# Side-chain requirements for a minibinder against a DUF2147 domain-containing protein

The site on this alphaproteobacterial DUF2147 domain-containing protein posed a problem of mixed chemistry. Its strands and loops set nonpolar side chains among charged and polar ones, so a binder had to cover oily surface without stranding groups that need hydrogen bonds.

Target sequence: MTVRGFGAALLLAGACTFSAVQPAAADTSSPGGKWRIYHPQSGQPHMIIEIEEKGGALEGHIVELADGPKDAVCWSCSGENHNKPLAGMKIIWDARQDGQGWSGALLRPATGMVSPAYFELVPGGAALQMTTGRGPLRVTQKWERIE

Starting 94-residue minibinder: MRRRREKMTFVVGVTPPGDDFVYPYPGALTLEEAIALVAAVARDDGADEETVRRAAEAARRAAEELERNPEPRKIRFEVGGRTYYLFAVPSWLA

Here is the predicted structure of the unmutated complex.
Amino acid sequence: MTVRGFGAALLLAGACTFSAVQPAAADTSSPGGKWRIYHPQSGQPHMIIEIEEKGGALEGHIVELADGPKDAVCWSCSGENHNKPLAGMKIIWDARQDGQGWSGALLRPATGMVSPAYFELVPGGAALQMTTGRGPLRVTQKWERIE
Amino acid sequence: MRRRREKMTFVVGVTPPGDDFVYPYPGALTLEEAIALVAAVARDDGADEETVRRAAEAARRAAEELERNPEPRKIRFEVGGRTYYLFAVPSWLA
Repeated sequence: MTVRGFGAALLLAGACTFSAVQPAAADTSSPGGKWRIYHPQSGQPHMIIEIEEKGGALEGHIVELADGPKDAVCWSCSGENHNKPLAGMKIIWDARQDGQGWSGALLRPATGMVSPAYFELVPGGAALQMTTGRGPLRVTQKWERIE
Repeated sequence: MRRRREKMTFVVGVTPPGDDFVYPYPGALTLEEAIALVAAVARDDGADEETVRRAAEAARRAAEELERNPEPRKIRFEVGGRTYYLFAVPSWLA
């Protein structure tokens, strides 16, 4: 009795909940989720990352590379990331709310260098704008939400 | 068996005094684009034109050295009290 009523009712009747029970996972007002990054010049897919909120800060890691060797490593990284696989590598950390967005650290896999970055959702939550650099090196990119 | 060399591109970075992070320009830069960007950074930092030319010349030497070696690597150089990096990286990673 419990198994049948539990399964059937939960699947059909539960659809009326506000989905408020999963605000962090389904909330497009949050940077949490999976994002596609594009090569800035060619516009081709580059990688997918996943951003999670942990302890009031955002963290992000590479889920997969769209091109290049699947076993590619961070040759240029220092410390524990030196020669570690790019897939699975944490590249965003300590990103805390800062005005309308989030400010934290970003590791650039191509160079292994870490720099400050600012993240802000585009209204609607379908894109995440990432800004880094200063002066002539300042860049802004849009990352596309895929989850 | 055919062997294909990875297409390499340049990335420019500057490390502010007293820290270890870099302000990189993403994307593929040609040799001339990388040199021009180093000059632009030097001007933005207030260097005089002699120092700007020295920075551009150092960047050219670094870029030419990186082209002689097909593997990813970086060259650090200082001009006018400022630290620059020139990276050679695979284009698919830039």

All structures and outcomes were computed predictions, and none was tested experimentally. Each trial altered the best design so far and was compared with it. Substitutions always refer to the binder, and target residues are identified as such.

## The edges at target Gln41 and Trp75

In the Ala28Met and Pro72Gly variant of trial 1, predicted recognition of the target was poorer. Both positions lay in loops. Met28 merely kept alanine's backbone hydrogen bond to target Gln41, while Gly72 gave up proline's packing against target Trp75. Glycine may also have loosened the loop, although the two effects were not separated.

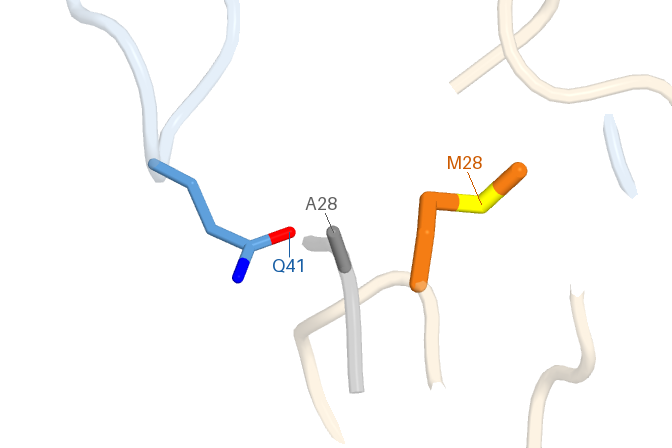
Ala28Met beside target Gln41, with the old side chain gray, the new one orange and target residues blue, as in all close-ups. The close-ups each come from a single predicted structure, whose polar contacts are dashed; only those that persist from model to model count as bonds in the text.

Trial 2 combined Ala28Tyr, Pro72Val, Tyr85Met and Phe87Asn, and the predicted result was a large loss of binding. Phe87, on strand 4, had covered target Thr111 and Met113. Asparagine hydrogen-bonded to that threonine's backbone but left the methionine. Tyr28 added packing on target Gln41, Val72 only grazed target Trp75, and position 85 still made no steady contact. The binder also shifted on the target, complicating attribution.

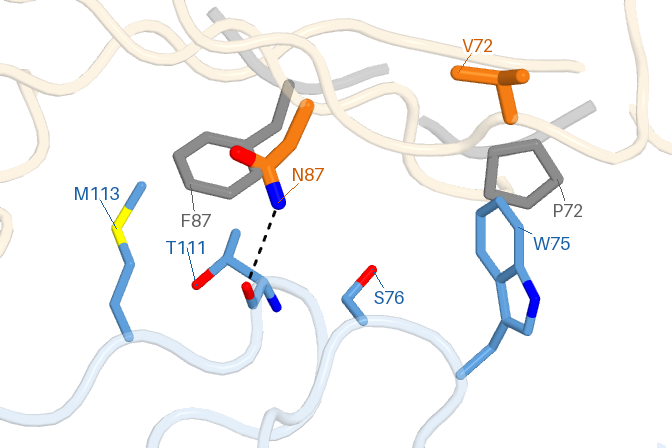
Phe87Asn and Pro72Val with target Trp75, Ser76, Thr111 and Met113.

## The C-terminal loop and central strands

With Phe21Trp, Val22Ala, Lys74Leu and Trp92Phe, trial 3 was predicted to roughly match the best design so far. In the C-terminal loop, Phe92 retained tryptophan's contacts with target Asp67, Gly68, Pro69 and Ala72, adding target Leu65 and a backbone hydrogen bond to target His46. Trp21 still covered target Ser115 and Pro116, and Ala22 stayed on target Met113, which Leu74 left. Exchanging one aromatic ring for another appeared tolerable.

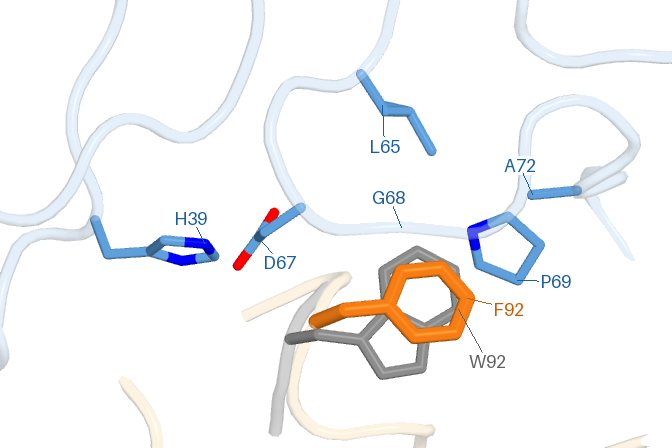
Trp92Phe with target His39, Leu65, Asp67, Gly68, Pro69 and Ala72.

In trial 4, Leu93Phe and Ala94Glu were predicted to reduce affinity sharply. Phe93 kept leucine's contacts with target Leu86, Pro109 and Ala110 and added target His46, while the terminal Glu94 hardly engaged the target. Elsewhere, contacts with target Trp75, Pro136 and Val139 were lost. The bulkier ring may have disturbed the fit, but the added charge could also have contributed.

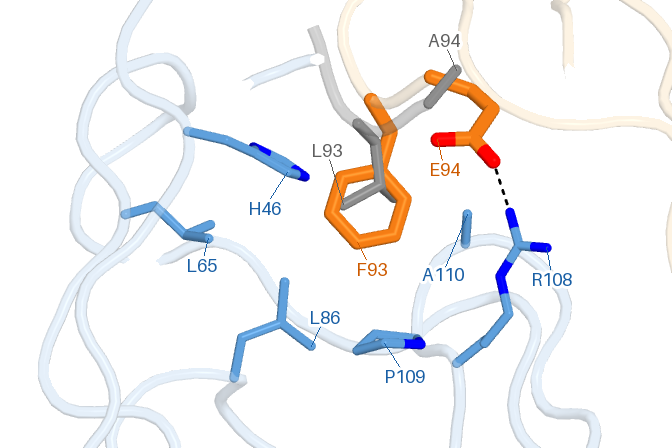
Leu93Phe and Ala94Glu with target His46, Leu65, Leu86, Arg108, Pro109 and Ala110.

The binder bearing Pro26Val, Val38Ala, Asp44Phe and Phe87Lys, in trial 5, fell far below the best design so far in predicted binding. Lys87 reached target Trp75 and hydrogen-bonded to target Ser76 and the Thr111 backbone, but abandoned target Met113. Loop residue 26 moved from target Val139 to Arg108. On the helix, Phe44 spread across target Arg134 to Pro136, and position 38 made no steady contact. New polar bonds seemed a poor exchange for aromatic cover of the methionine.

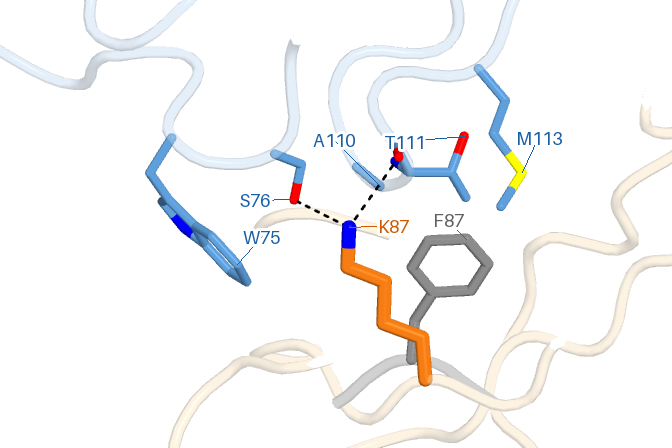
Phe87Lys with target Trp75, Ser76, Ala110, Thr111 and Met113.

Relative to the best design so far, Pro26Arg and Leu93Val weakened the modelled association in trial 6. Arg26 lost proline's contact with target Val139 and only brushed target Pro136 and Leu137. Val93 kept target Ala110 but no longer reached target Leu86 or Pro109. Neighbouring contacts also rearranged, with binder Pro24 leaving target Arg108, so no single cause emerged.

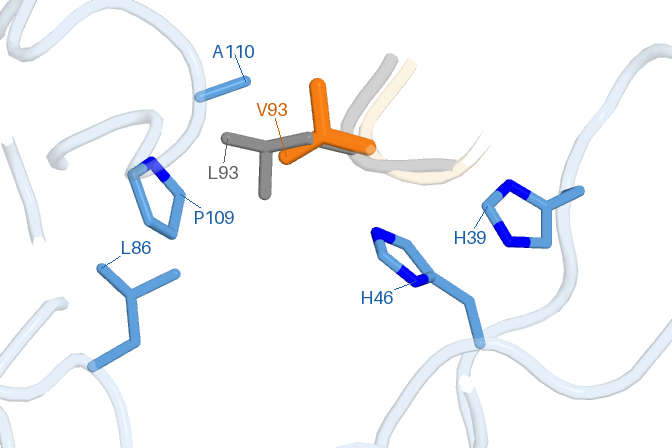
Leu93Val with target His39, His46, Leu86, Pro109 and Ala110.

In the trial 7 variant, carrying Gly13Trp, Pro24Tyr, Gly27Trp and Trp92Arg, predicted recognition was much poorer. Arg92 retained only target Pro69 from the patch that tryptophan had covered. The new rings all found partners: Trp13 and Tyr24 both met target Arg108 and Ser115, and Trp27 met target Pro40, Val139 and Gln141. These gains did not rescue the design, possibly because the flat face at 92 was gone or because replacing glycines strained the backbone.

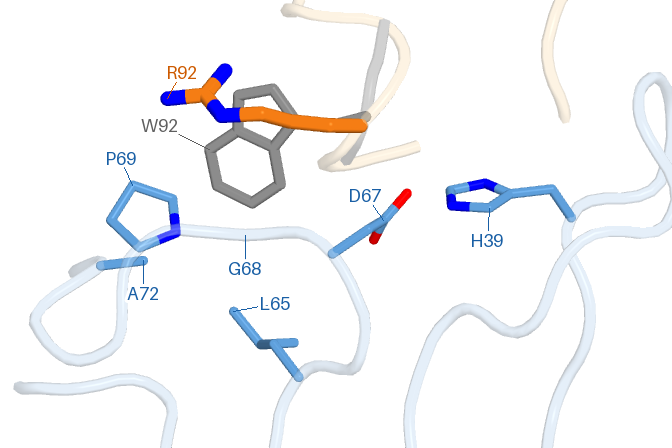
Trp92Arg with target His39, Leu65, Asp67, Gly68, Pro69 and Ala72.

Trial 8 introduced Phe21Ser and Phe87Ser, and the expected result was a loss of binding. Loop residue Ser21 kept target Pro116 but lost Ser115, while Ser87 scarcely reached target Thr111 and Met113. Serine probably buried too little surface to replace a ring at one or both positions.

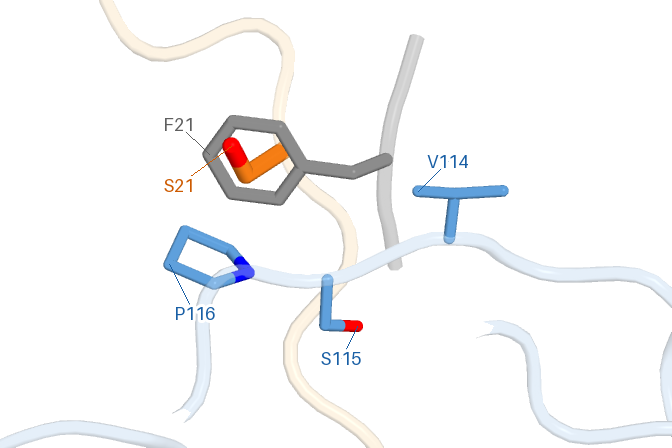
Phe21Ser with target Val114, Ser115 and Pro116.

With Phe21Tyr, Val22Leu, Pro26Lys and Leu93Ala, trial 9 was predicted to bind about as well as the best design so far. Tyr21 moved to target Val114, Leu22 left target Met113, and Lys26 lay against target Leu137 and Val139. Ala93 touched only target Ala110, but binder Trp92 took over target Leu86 and gained a backbone hydrogen bond to target His46. Leucine's bulk thus appeared dispensable.

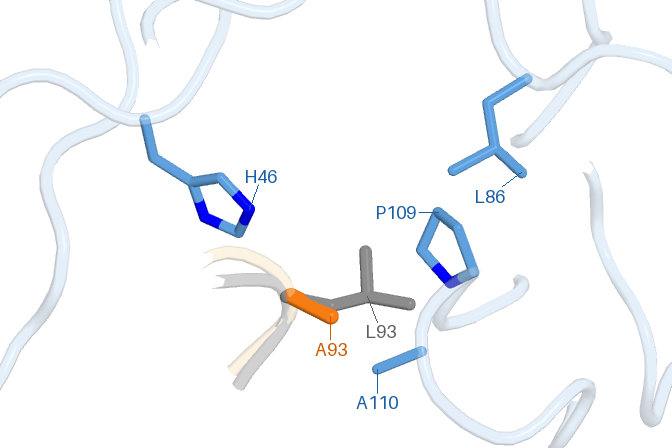
Leu93Ala with target His46, Leu86, Pro109 and Ala110.

## The helix over target Pro136 and Leu137

In trial 10, Val41Ile, Asp44Asn, Arg73His and Phe87Tyr were predicted to preserve affinity. Helix residues Ile41 and Asn44 both lost contact with target Pro136, and His73 lost a marginal one with target Trp75, while binder Pro17 and Asp19 picked up target Arg134. Unlike asparagine, lysine and serine, Tyr87 kept both target Thr111 and Met113, consistent with a preference for an aromatic ring there.

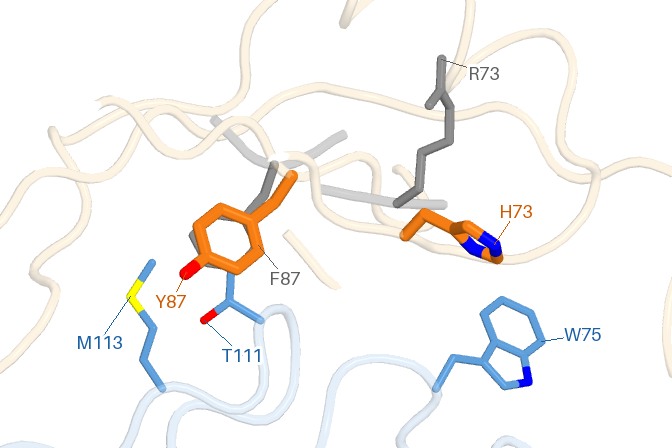
Phe87Tyr and Arg73His with target Trp75, Thr111 and Met113.

The binder bearing Val12Ala and Leu37Gln, in trial 11, performed like the best design so far in the predictions. Ala12, on strand 1, lost a marginal contact with target Leu137. Gln37 only skimmed that leucine and gave up target Pro136. A new salt bridge between binder Asp45 and target Arg134 may have compensated, or this helix packing may have mattered little.

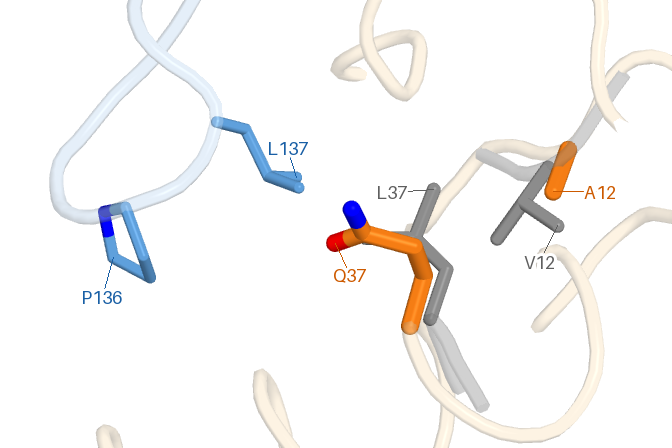
Leu37Gln and Val12Ala with target Pro136 and Leu137.

## The surface around target Arg108 and Thr111

Relative to the best design so far, which was still the starting sequence, Pro24Asp and Val41Tyr strengthened the predicted association in trial 12. On strand 2, proline had simply rested against target Arg108. Asp24 formed a salt bridge with it and a hydrogen bond to target Thr111, as suits a short carboxylate beside a cation and a hydroxyl. Tyr41 extended valine's contact with target Pro136 to Leu137. Either could have contributed, and both were carried forward.

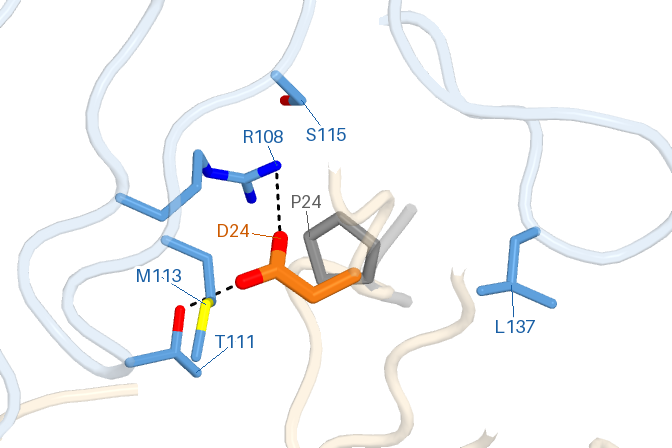
Pro24Asp with target Arg108, Thr111, Met113, Ser115 and Leu137.

In the trial 13 variant, with Val22Asp, Pro26Thr, Ala28Arg and Tyr41Ala, predicted recognition was better. Arg28 kept the backbone hydrogen bond to target Gln41 and added packing and a hydrogen bond with target His39, which neither methionine nor tyrosine had achieved. The others shed contacts: Asp22 left target Met113, Thr26 left target Val139, and Ala41 only grazed target Pro136. Arg28 offered a plausible but unisolated explanation, and tyrosine at 41 appeared unnecessary. All four substitutions were kept.

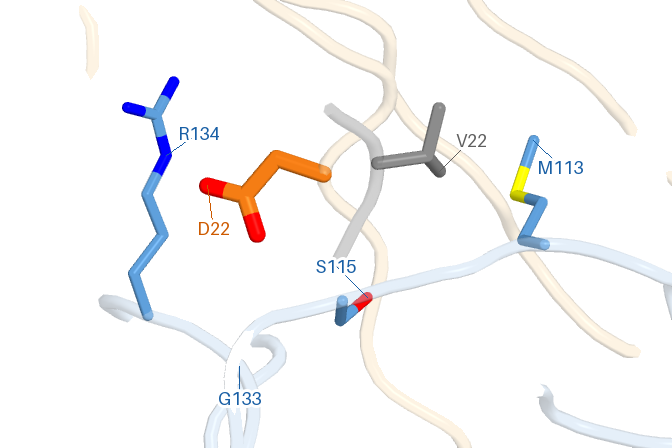
Val22Asp with target Met113, Ser115, Gly133 and Arg134.

Trial 14 added Ala40Arg and Phe87Ser to that design, and the predicted result was a loss of binding. On the helix, Arg40 rested on target Pro136 as alanine had, whereas Ser87 lost steady contact with target Thr111 and Met113. Together with the earlier trials, this pointed to the missing ring, although a cost from the arginine could not be excluded.

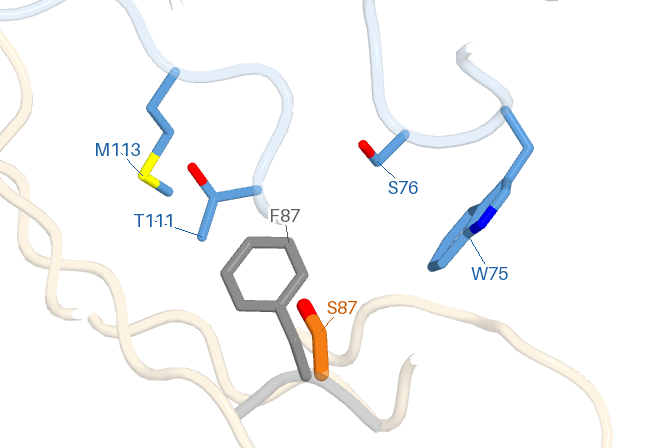
Phe87Ser with target Trp75, Ser76, Thr111 and Met113.

With Val11Leu and Leu93Ala, trial 15 was predicted to outperform the best design so far. On strand 1, the longer Leu11 kept target Thr111 and reached target Ala110. Ala93 relinquished leucine's packing on target Pro109 and Ala110 and its backbone hydrogen bond to target His46. Elsewhere, binder Tyr25 regained target Leu137, and binder Asp24 and Lys74 gained hydrogen bonds involving backbone atoms. Leu11 may have filled space opened by the smaller Ala93. Both substitutions were retained.

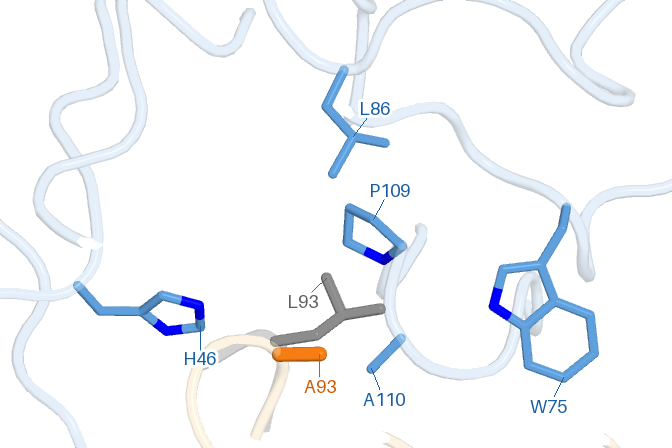
Leu93Ala with target His46, Trp75, Leu86, Pro109 and Ala110.

## The complex and the target's preferences

The trial 15 design was the best overall, with a confidently modelled interface and far better predicted binding than the start. It carried Val11Leu, Val22Asp, Pro24Asp, Pro26Thr, Ala28Arg, Val41Ala and Leu93Ala.

Final sequence: MRRRREKMTFLVGVTPPGDDFDYDYTGRLTLEEAIALVAAAARDDGADEETVRRAAEAARRAAEELERNPEPRKIRFEVGGRTYYLFAVPSWAA

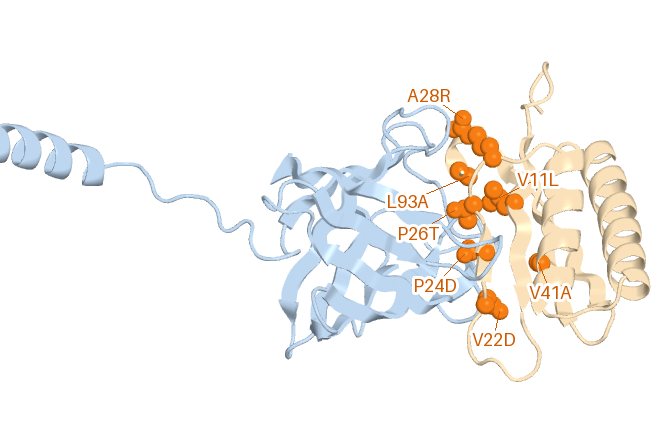
The final complex, with the target pale blue, the binder pale orange and side chains that differ from the start as orange spheres.

Because substitutions always came in groups, preferences at single positions remained inferences. The predictions most consistently favored an aromatic ring at binder position 87, over target Thr111 and Met113. They also favored rings at 92, against target Asp67 to Pro69 and Ala72, and at 21, near target Val114 to Pro116. Binder Tyr23 and Tyr25 contacted target Pro116 and Leu137, respectively, but were never varied.

Around these rings, the predictions favored aspartate at 24 for target Arg108 and Thr111, arginine at 28 for target His39, and leucine at 11 paired with alanine at 93 near target Ala110. Binder positions 22 and 41 accepted varied side chains. The changes to avoid were those seen only in designs with weaker predicted binding: polar nonaromatic replacements for the rings at 21, 87 or 92, phenylalanine or valine at 93, and removal of Pro72 from beside target Trp75.